Scientist: What is the starting design, and how does it sit on its target?

Colleague: It is a 66-residue minibinder against an acylphosphatase from a Lentisphaerota bacterium. All structures and outcomes here are computed predictions of the interface, not measurements.

Scientist: The target sequence is: MSPKNNVRREVYFSGQVQGVGFRYTVMRLAANREVTGFVRNLPDGRVQMIAEGASGEIDRLLDGIRDAMGGYVQDEETTEASATGEFLTFGVR

The starting binder is: SRFEAIMALAAEAVRKADAEGNEELVRQILAGDFGKRDIPVFEKLLKQVGPTTRALIRELIRELRQ

The two are predicted to dock like this:
């Protein structure tokens, strides 16, 4: 599942992002993509997503999230690294 | 509304996962970070699912009311 050119993106969403079905929405959209990882709420009110896969698959996932939830998101912060291959699925944490 | 669409999708996903006996998927959906305004949707869902899923939804409702 992890071709040697997969990337890892750590994305932090800020805004009105908790209590609005954000994690469900991410999980639903990720299920249609070849990505692994997780999404979780942070104690500081942000939502963290860790996604691994081909860069284009993660781009399309992020586009879907923005289309569905963009009215709730005030800011996205992203870092990128090589994929670790540690995830088998995409889930909610 | 966009919010109502999210809840309709989530409720249908719970019903389908419950019917398939997929407790782990039910737990994942219910961990989807819903709010107090969603309680009526979950209360309605209690009548449409089996005992295990009903217990999970009751726990979510209790948490949301706090």
């Amino acid at each position: 599942m992890s071709p040697k050119n997969n990337v890892r993106r750590e994305v932090y969403f800020s805004g009105q992002v908790q209590g609005v079905g954000f994690r469900y929405t991410v999980m639903r959209l990720a299920a249609n993509r070849e990505v692994t990882g997780f999404v979780r709420n942070l104690p500081d009110g942000r939502v963290q997503m860790i996604a691994e896969g081909a860069s284009g698959e993660i781009d399309r996932l992020l586009d879907g999230i923005r289309d569905a939830m963009g009215g709730y998101v005030q800011d996205e912060e992203t870092t990128e690294a090589s994929a670790t291959g540690e995830f088998l699925t995409f889930g909610v944490r | 509304s966009r919010f109502e669409a999210i809840m309709a999708l989530a409720a249908e996903a719970v019903r389908k996962a419950d019917a398939e006996g997929n407790e782990e998927l039910v737990r994942q959906i219910l961990a989807g970070d819903f709010g107090k305004r969603d309680i009526p949707v979950f209360e309605k869902l209690l009548k449409q699912v089996g005992p295990t899923t009903r217990a999970l939804i009751r726990e979510l409702i209790r948490e949301l009311r706090q």

Colleague: The binder's first helix lays Leu9, Ala10 and Ala13 against target Tyr24, while its Arg2 reaches target Ala68. From the second helix, Gln28 meets target Met27 and Val92. In the following loop, binder Gly32 and Asp33 hydrogen-bond to the target backbone between Gly19 and Tyr24, and binder Phe34 rests against target Gly21 and Tyr24.

Scientist: What does I6M+L9D do?

Colleague: Predicted affinity is higher, so this candidate becomes the parent. Binder Met6 trades isoleucine's contact with target Met69 for one with Tyr24. Where Leu9 lay against target Tyr24 and Arg28, Asp9 adds a hydrogen bond to the tyrosine and a salt bridge to the arginine. Matching that charge plausibly helps, though either replacement could contribute.

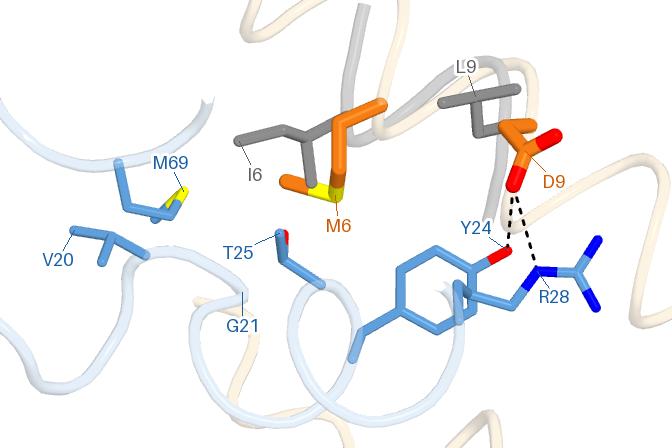
I6M+L9D near target Tyr24, Arg28 and Met69, with old side chains gray, new ones orange and target residues blue. Here and below, any dashes link polar atoms that lie close in one sampled model; the text goes by what most predictions agree on, which may be fewer bonds.

Scientist: And R2Q+M6I?

Colleague: It ranks lower than the parent. Binder Arg2, which now hydrogen-bonds to the backbone of target Asp67, gives way to a glutamine bonding to Ala68 instead. Ile6 leaves target Tyr24 for Met69. Unbranched methionine may reach the ring more easily.

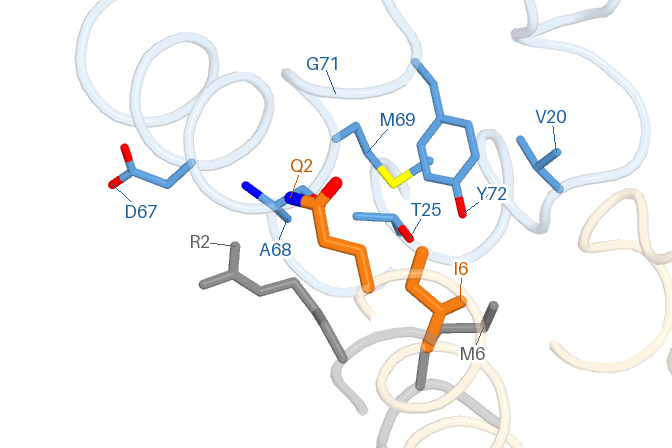
R2Q+M6I beside target Asp67, Ala68 and Met69.

Scientist: What about R2P+Q28N?

Colleague: The candidate is predicted to bind worse. Binder Pro2 cannot donate arginine's hydrogen bond and only grazes target Ala68. Asn28, a carbon shorter than glutamine, loses the bond to the backbone of target Val92, probably for lack of reach.

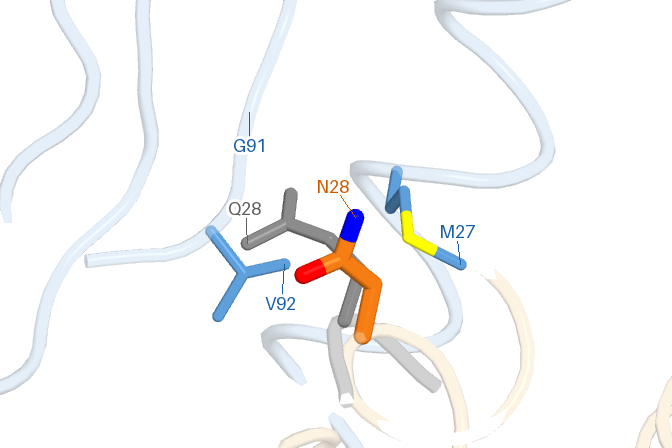
Q28N with target Met27, Gly91 and Val92.

Scientist: How does A10M+A13L fare?

Colleague: It is superior by the score, and both replacements carry forward. Binder Met10 keeps alanine's contact with target Tyr24 and forms a backbone hydrogen bond to it, while Asp9 loses its own. Leu13 settles against target Arg28, which alanine only brushed. The larger hydrophobic side chains probably fill spare room.

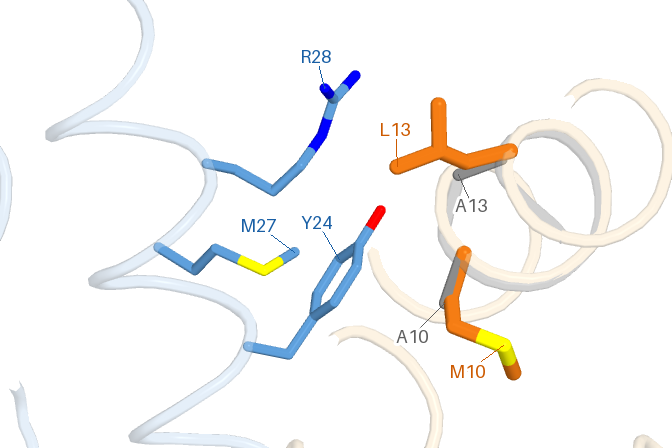
A10M+A13L around target Tyr24, Met27 and Arg28.

Scientist: What happens with M6I+F34H?

Colleague: This ranks far lower, with no reliable binding position to inspect. In the parent, binder Met6 and Phe34 both cover target Gly21 and Tyr24. A branched side chain and a more polar ring may cover that surface poorly.

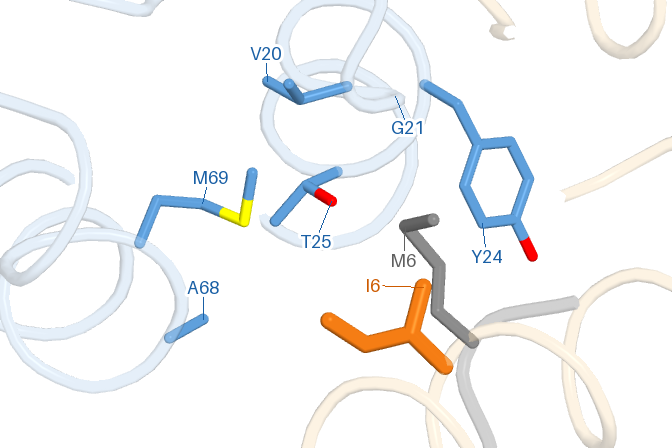
M6I near target Gly21, Tyr24 and Met69.

Scientist: And A31Q+G32A?

Colleague: Predicted affinity is much lower. Binder Gln31 gains a hydrogen bond to target Val92, but Ala32 loses glycine's backbone bonds to target Arg23 and Tyr24, merely leaning on them. Binder Asp33 gains a salt bridge to target Arg23, yet it and Gly35 lose backbone bonds to target Val20 and Gly19. The added methyl may displace the loop.

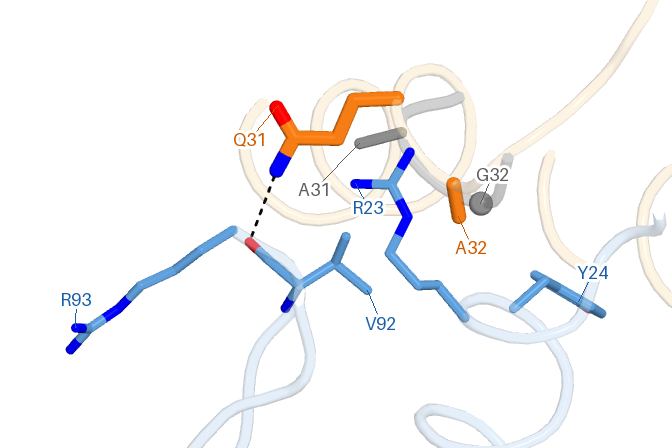
A31Q+G32A next to target Arg23, Tyr24 and Val92.

Scientist: What comes of D9L+G32A?

Colleague: It is predicted to bind far worse, and its placement is uncertain. Leucine cannot form binder Asp9's salt bridge to target Arg28, and alanine again adds bulk where the backbones meet.

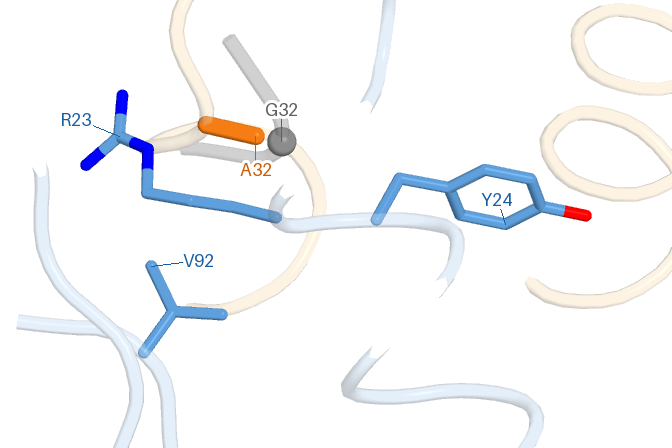
G32A with target Arg23, Tyr24 and Val92.

Scientist: How about R2Q+Q28M?

Colleague: The pair is predicted to diminish binding. Binder Gln2 only skims target Asp67 and Ala68. Met28 lies against target Met27 and Val92 but lacks glutamine's amide for bonding to the Val92 backbone. Both positions thus give up a hydrogen bond.

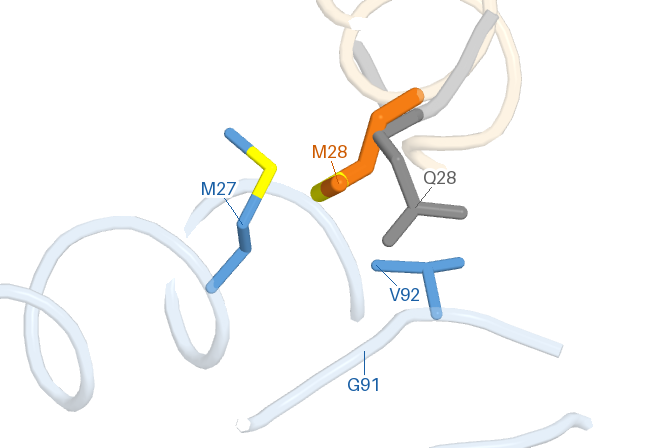
Q28M beside target Met27, Gly91 and Val92.

Scientist: And D9W+G32L?

Colleague: It is far inferior by the score, and no dependable complex emerges. Tryptophan removes the charge facing target Arg28, while leucine presumably crowds the spot where binder Gly32 approaches target Arg23 and Tyr24.

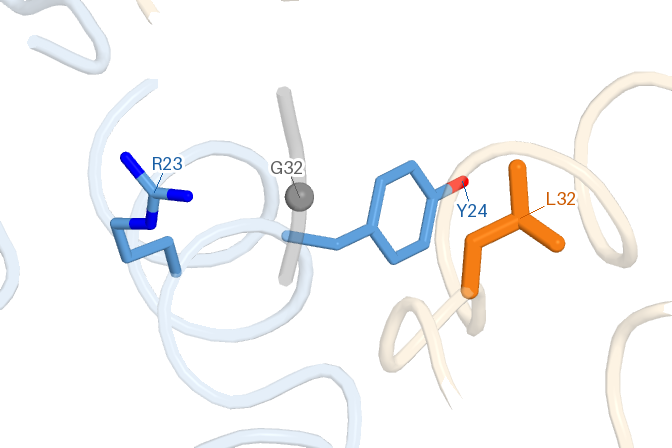
G32L near target Arg23 and Tyr24, with the variant superimposed on the parent's pose.

Scientist: What does R2H+F34V give?

Colleague: A much lower predicted affinity. Binder His2 loses the bond to target Asp67. Val34 gives up phenylalanine's hold on target Gly21 and Tyr24, and the loop loses backbone bonds to target Arg23 and Gly19. Valine may be too short to brace it.

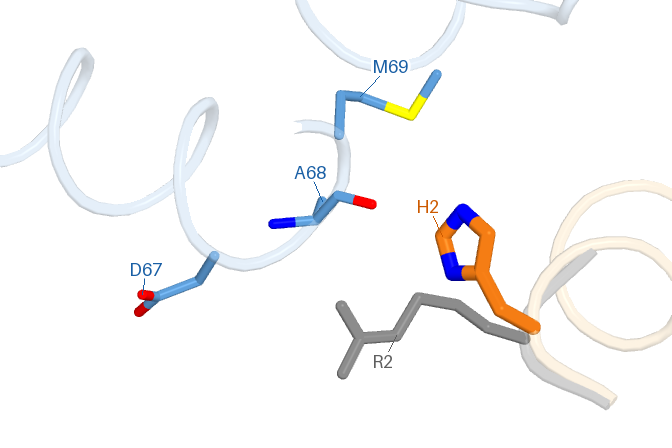
R2H near target Asp67, Ala68 and Met69.

Scientist: What about V26L+D38S+R54Q?

Colleague: This candidate ranks far higher and becomes the parent. None of these binder positions, in the second, third and fourth helices, touches the target consistently before or after, and Arg2 even loses contact with target Ala68. The contacts don't explain the gain. An effect on the binder's own fold is conceivable, but untested.

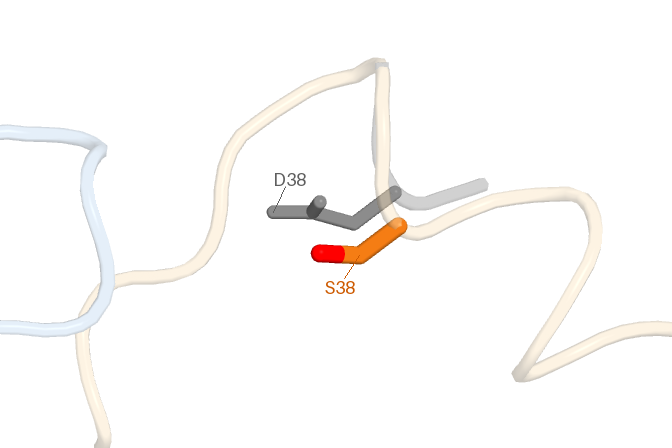
D38S, with no target residue close enough to be drawn.

Scientist: And A31G+F34M?

Colleague: It ranks about level, so the parent stays. Binder Gly31 keeps the backbone bond to target Arg23 but drops alanine's contact with Val92. Met34 covers target Gly21 and Tyr24 as phenylalanine does, suggesting that an aromatic ring is not essential there.

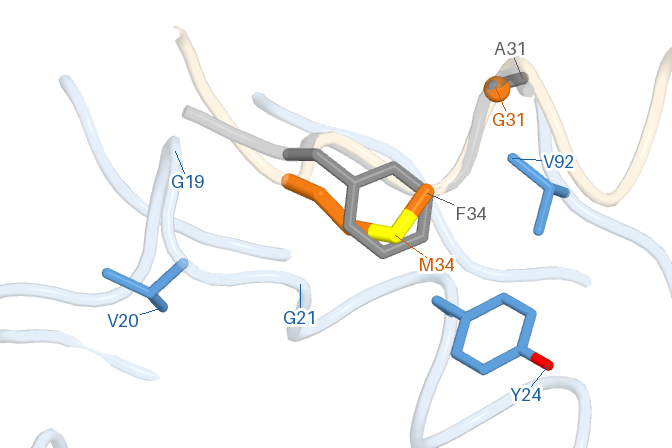
A31G+F34M with target Gly21, Tyr24 and Val92.

Scientist: How does L13I+A31W compare?

Colleague: It is predicted to bind much worse. Binder Ile13 still meets target Tyr24 and Arg28. Trp31 retains the backbone bond to target Arg23 but loses the Val92 contact. The indole may be too bulky, though these modest contact changes hardly explain so large a drop.

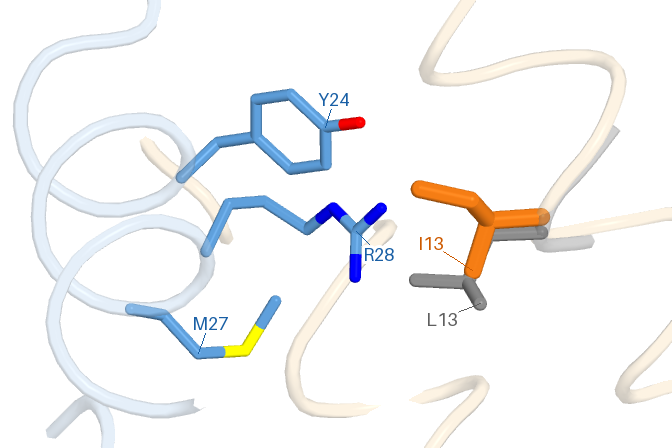
L13I by target Tyr24, Met27 and Arg28.

Scientist: What does R2Q+M6I do on this parent?

Colleague: Predicted affinity is lower, as before. Binder Gln2 shifts from target Asp67 to Ala68 and Tyr72, and Ile6 abandons target Gly21 and Tyr24 for Met69. Binder Gly35 also loses its backbone bond to target Gly19, so the effect seems to reach the loop.

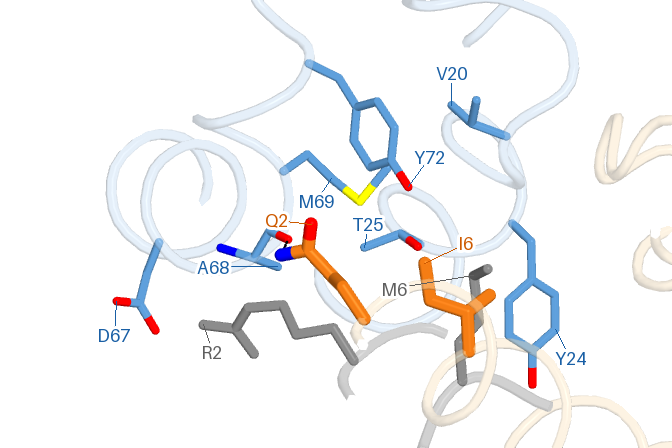
R2Q+M6I among target Tyr24, Asp67, Ala68, Met69 and Tyr72.

Scientist: And R2A+D9N+I29H?

Colleague: Together they are predicted to diminish binding sharply. Binder Ala2 no longer engages the target, and His29 touches target Met27 where isoleucine touched Tyr24. Asn9 keeps the hydrogen bond to Tyr24 but, being neutral, loses the salt bridge to target Arg28. That fits a role for charge without isolating it.

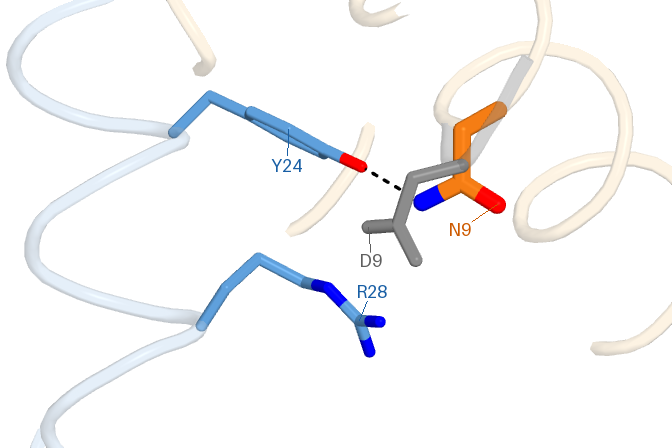
D9N facing target Tyr24 and Arg28.

Scientist: What happens with F34A+G35R?

Colleague: The candidate ranks far lower and cannot be placed with confidence. Alanine removes most of the side chain covering target Gly21 and Tyr24. Arginine may restrict the loop shape that lets binder Gly35 bond to target Gly19.

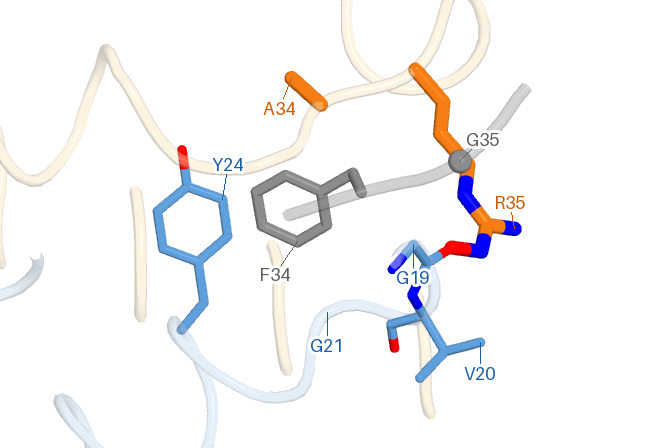
F34A+G35R near target Gly19, Val20, Gly21 and Tyr24.

Scientist: How about R2E+L13F+A31V?

Colleague: By the score, it is far inferior. Binder Glu2 loses the bond to target Asp67 and brings a like charge near it. Phe13 and Val31 keep their predecessors' contacts, but binder Gln28 stops resting against target Gly91 and Val92, and Met10 loses its backbone bond to target Tyr24. Extra bulk may nudge the helices.

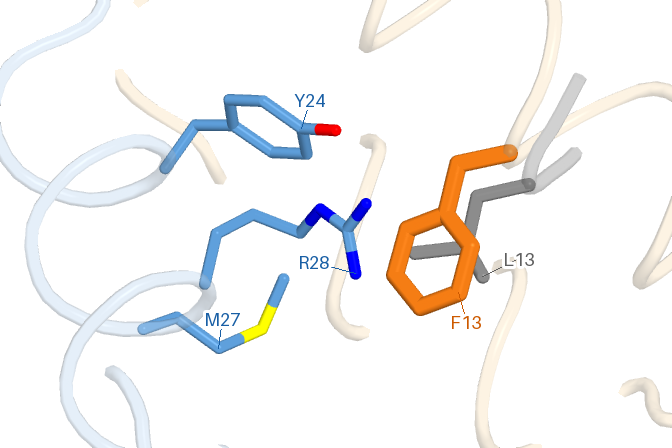
L13F alongside target Tyr24, Met27 and Arg28.

Scientist: And D33H+F34W?

Colleague: It is predicted to bind far worse, with no trustworthy arrangement. In the parent, binder Asp33 hydrogen-bonds to target Gly19, Val20, Gly21 and Asn41. A loop lined with backbone amides typically suits a small anion, which histidine cannot mimic. Tryptophan may also overfill Phe34's place.

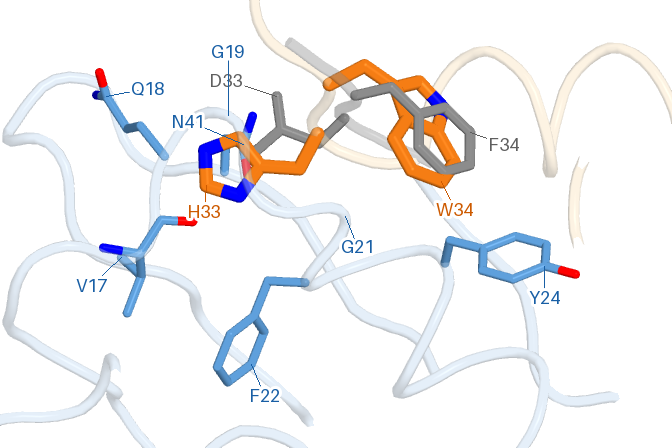
D33H+F34W near target Gln18, Gly19, Gly21, Tyr24 and Asn41.

Scientist: What does Q28M+G35Q do?

Colleague: Predicted affinity falls far below the parent's. Binder Met28 touches target Met27 and Gly91 but loses the Val92 hydrogen bond. Gln35 loses glycine's backbone bond to target Gly19, and neighboring Phe34 slips off target Gly21, which suggests a distorted loop.

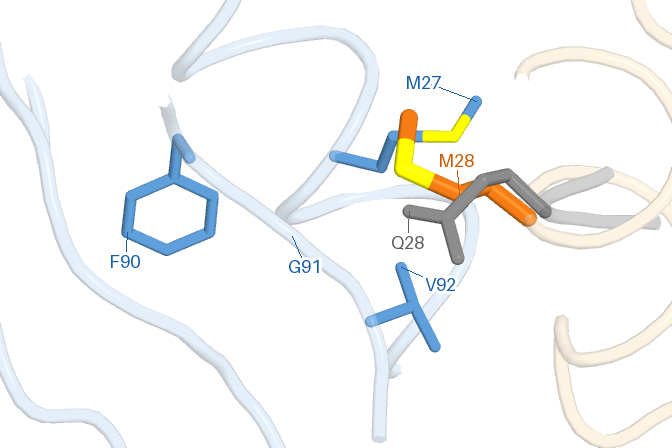
Q28M with target Met27, Phe90, Gly91 and Val92.

Scientist: Which design is best overall?

Colleague: The one carrying I6M+L9D, A10M+A13L and V26L+D38S+R54Q. It ranks far higher than the start, and its interface is predicted with confidence.

Its sequence is: SRFEAMMADMAELVRKADAEGNEELLRQILAGDFGKRSIPVFEKLLKQVGPTTQALIRELIRELRQ

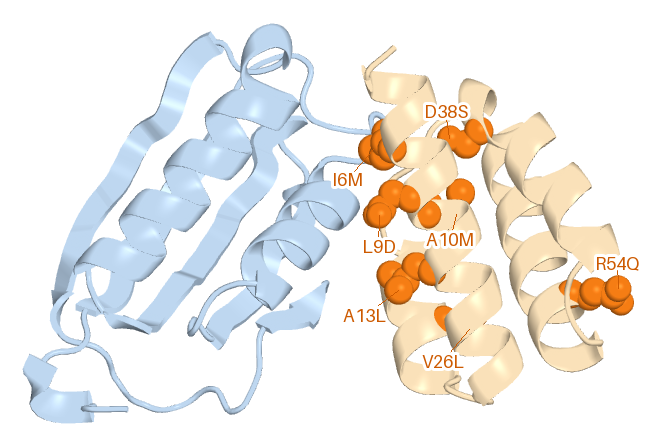
The whole final complex, with the target pale blue, the binder pale orange and side chains that differ from the start as orange spheres.

Scientist: So what does this target want from a binder?

Colleague: Replacements always come in groups, so single-position preferences are inferences, and one large gain arises away from the interface. The predictions favor surrounding target Tyr24 with hydrophobic side chains: binder Met6, Met10, Leu13, Ile29 and Phe34, with methionine apparently tolerated at 34. They favor an acidic Asp9 facing target Arg28, and long hydrogen-bond donors, Arg2 and Gln28, reaching the backbones of target Asp67 and Val92.

They also favor a close-fitting binder loop against target Gly19 to Tyr24, with a small residue at 31, glycines at 32 and 35, and Asp33 between them. On the same evidence, avoid adding bulk at 31, 32 or 35, removing the negative charge at 9 or 33, losing the donors at 2 and 28, or putting a short, polar or oversized side chain at 34.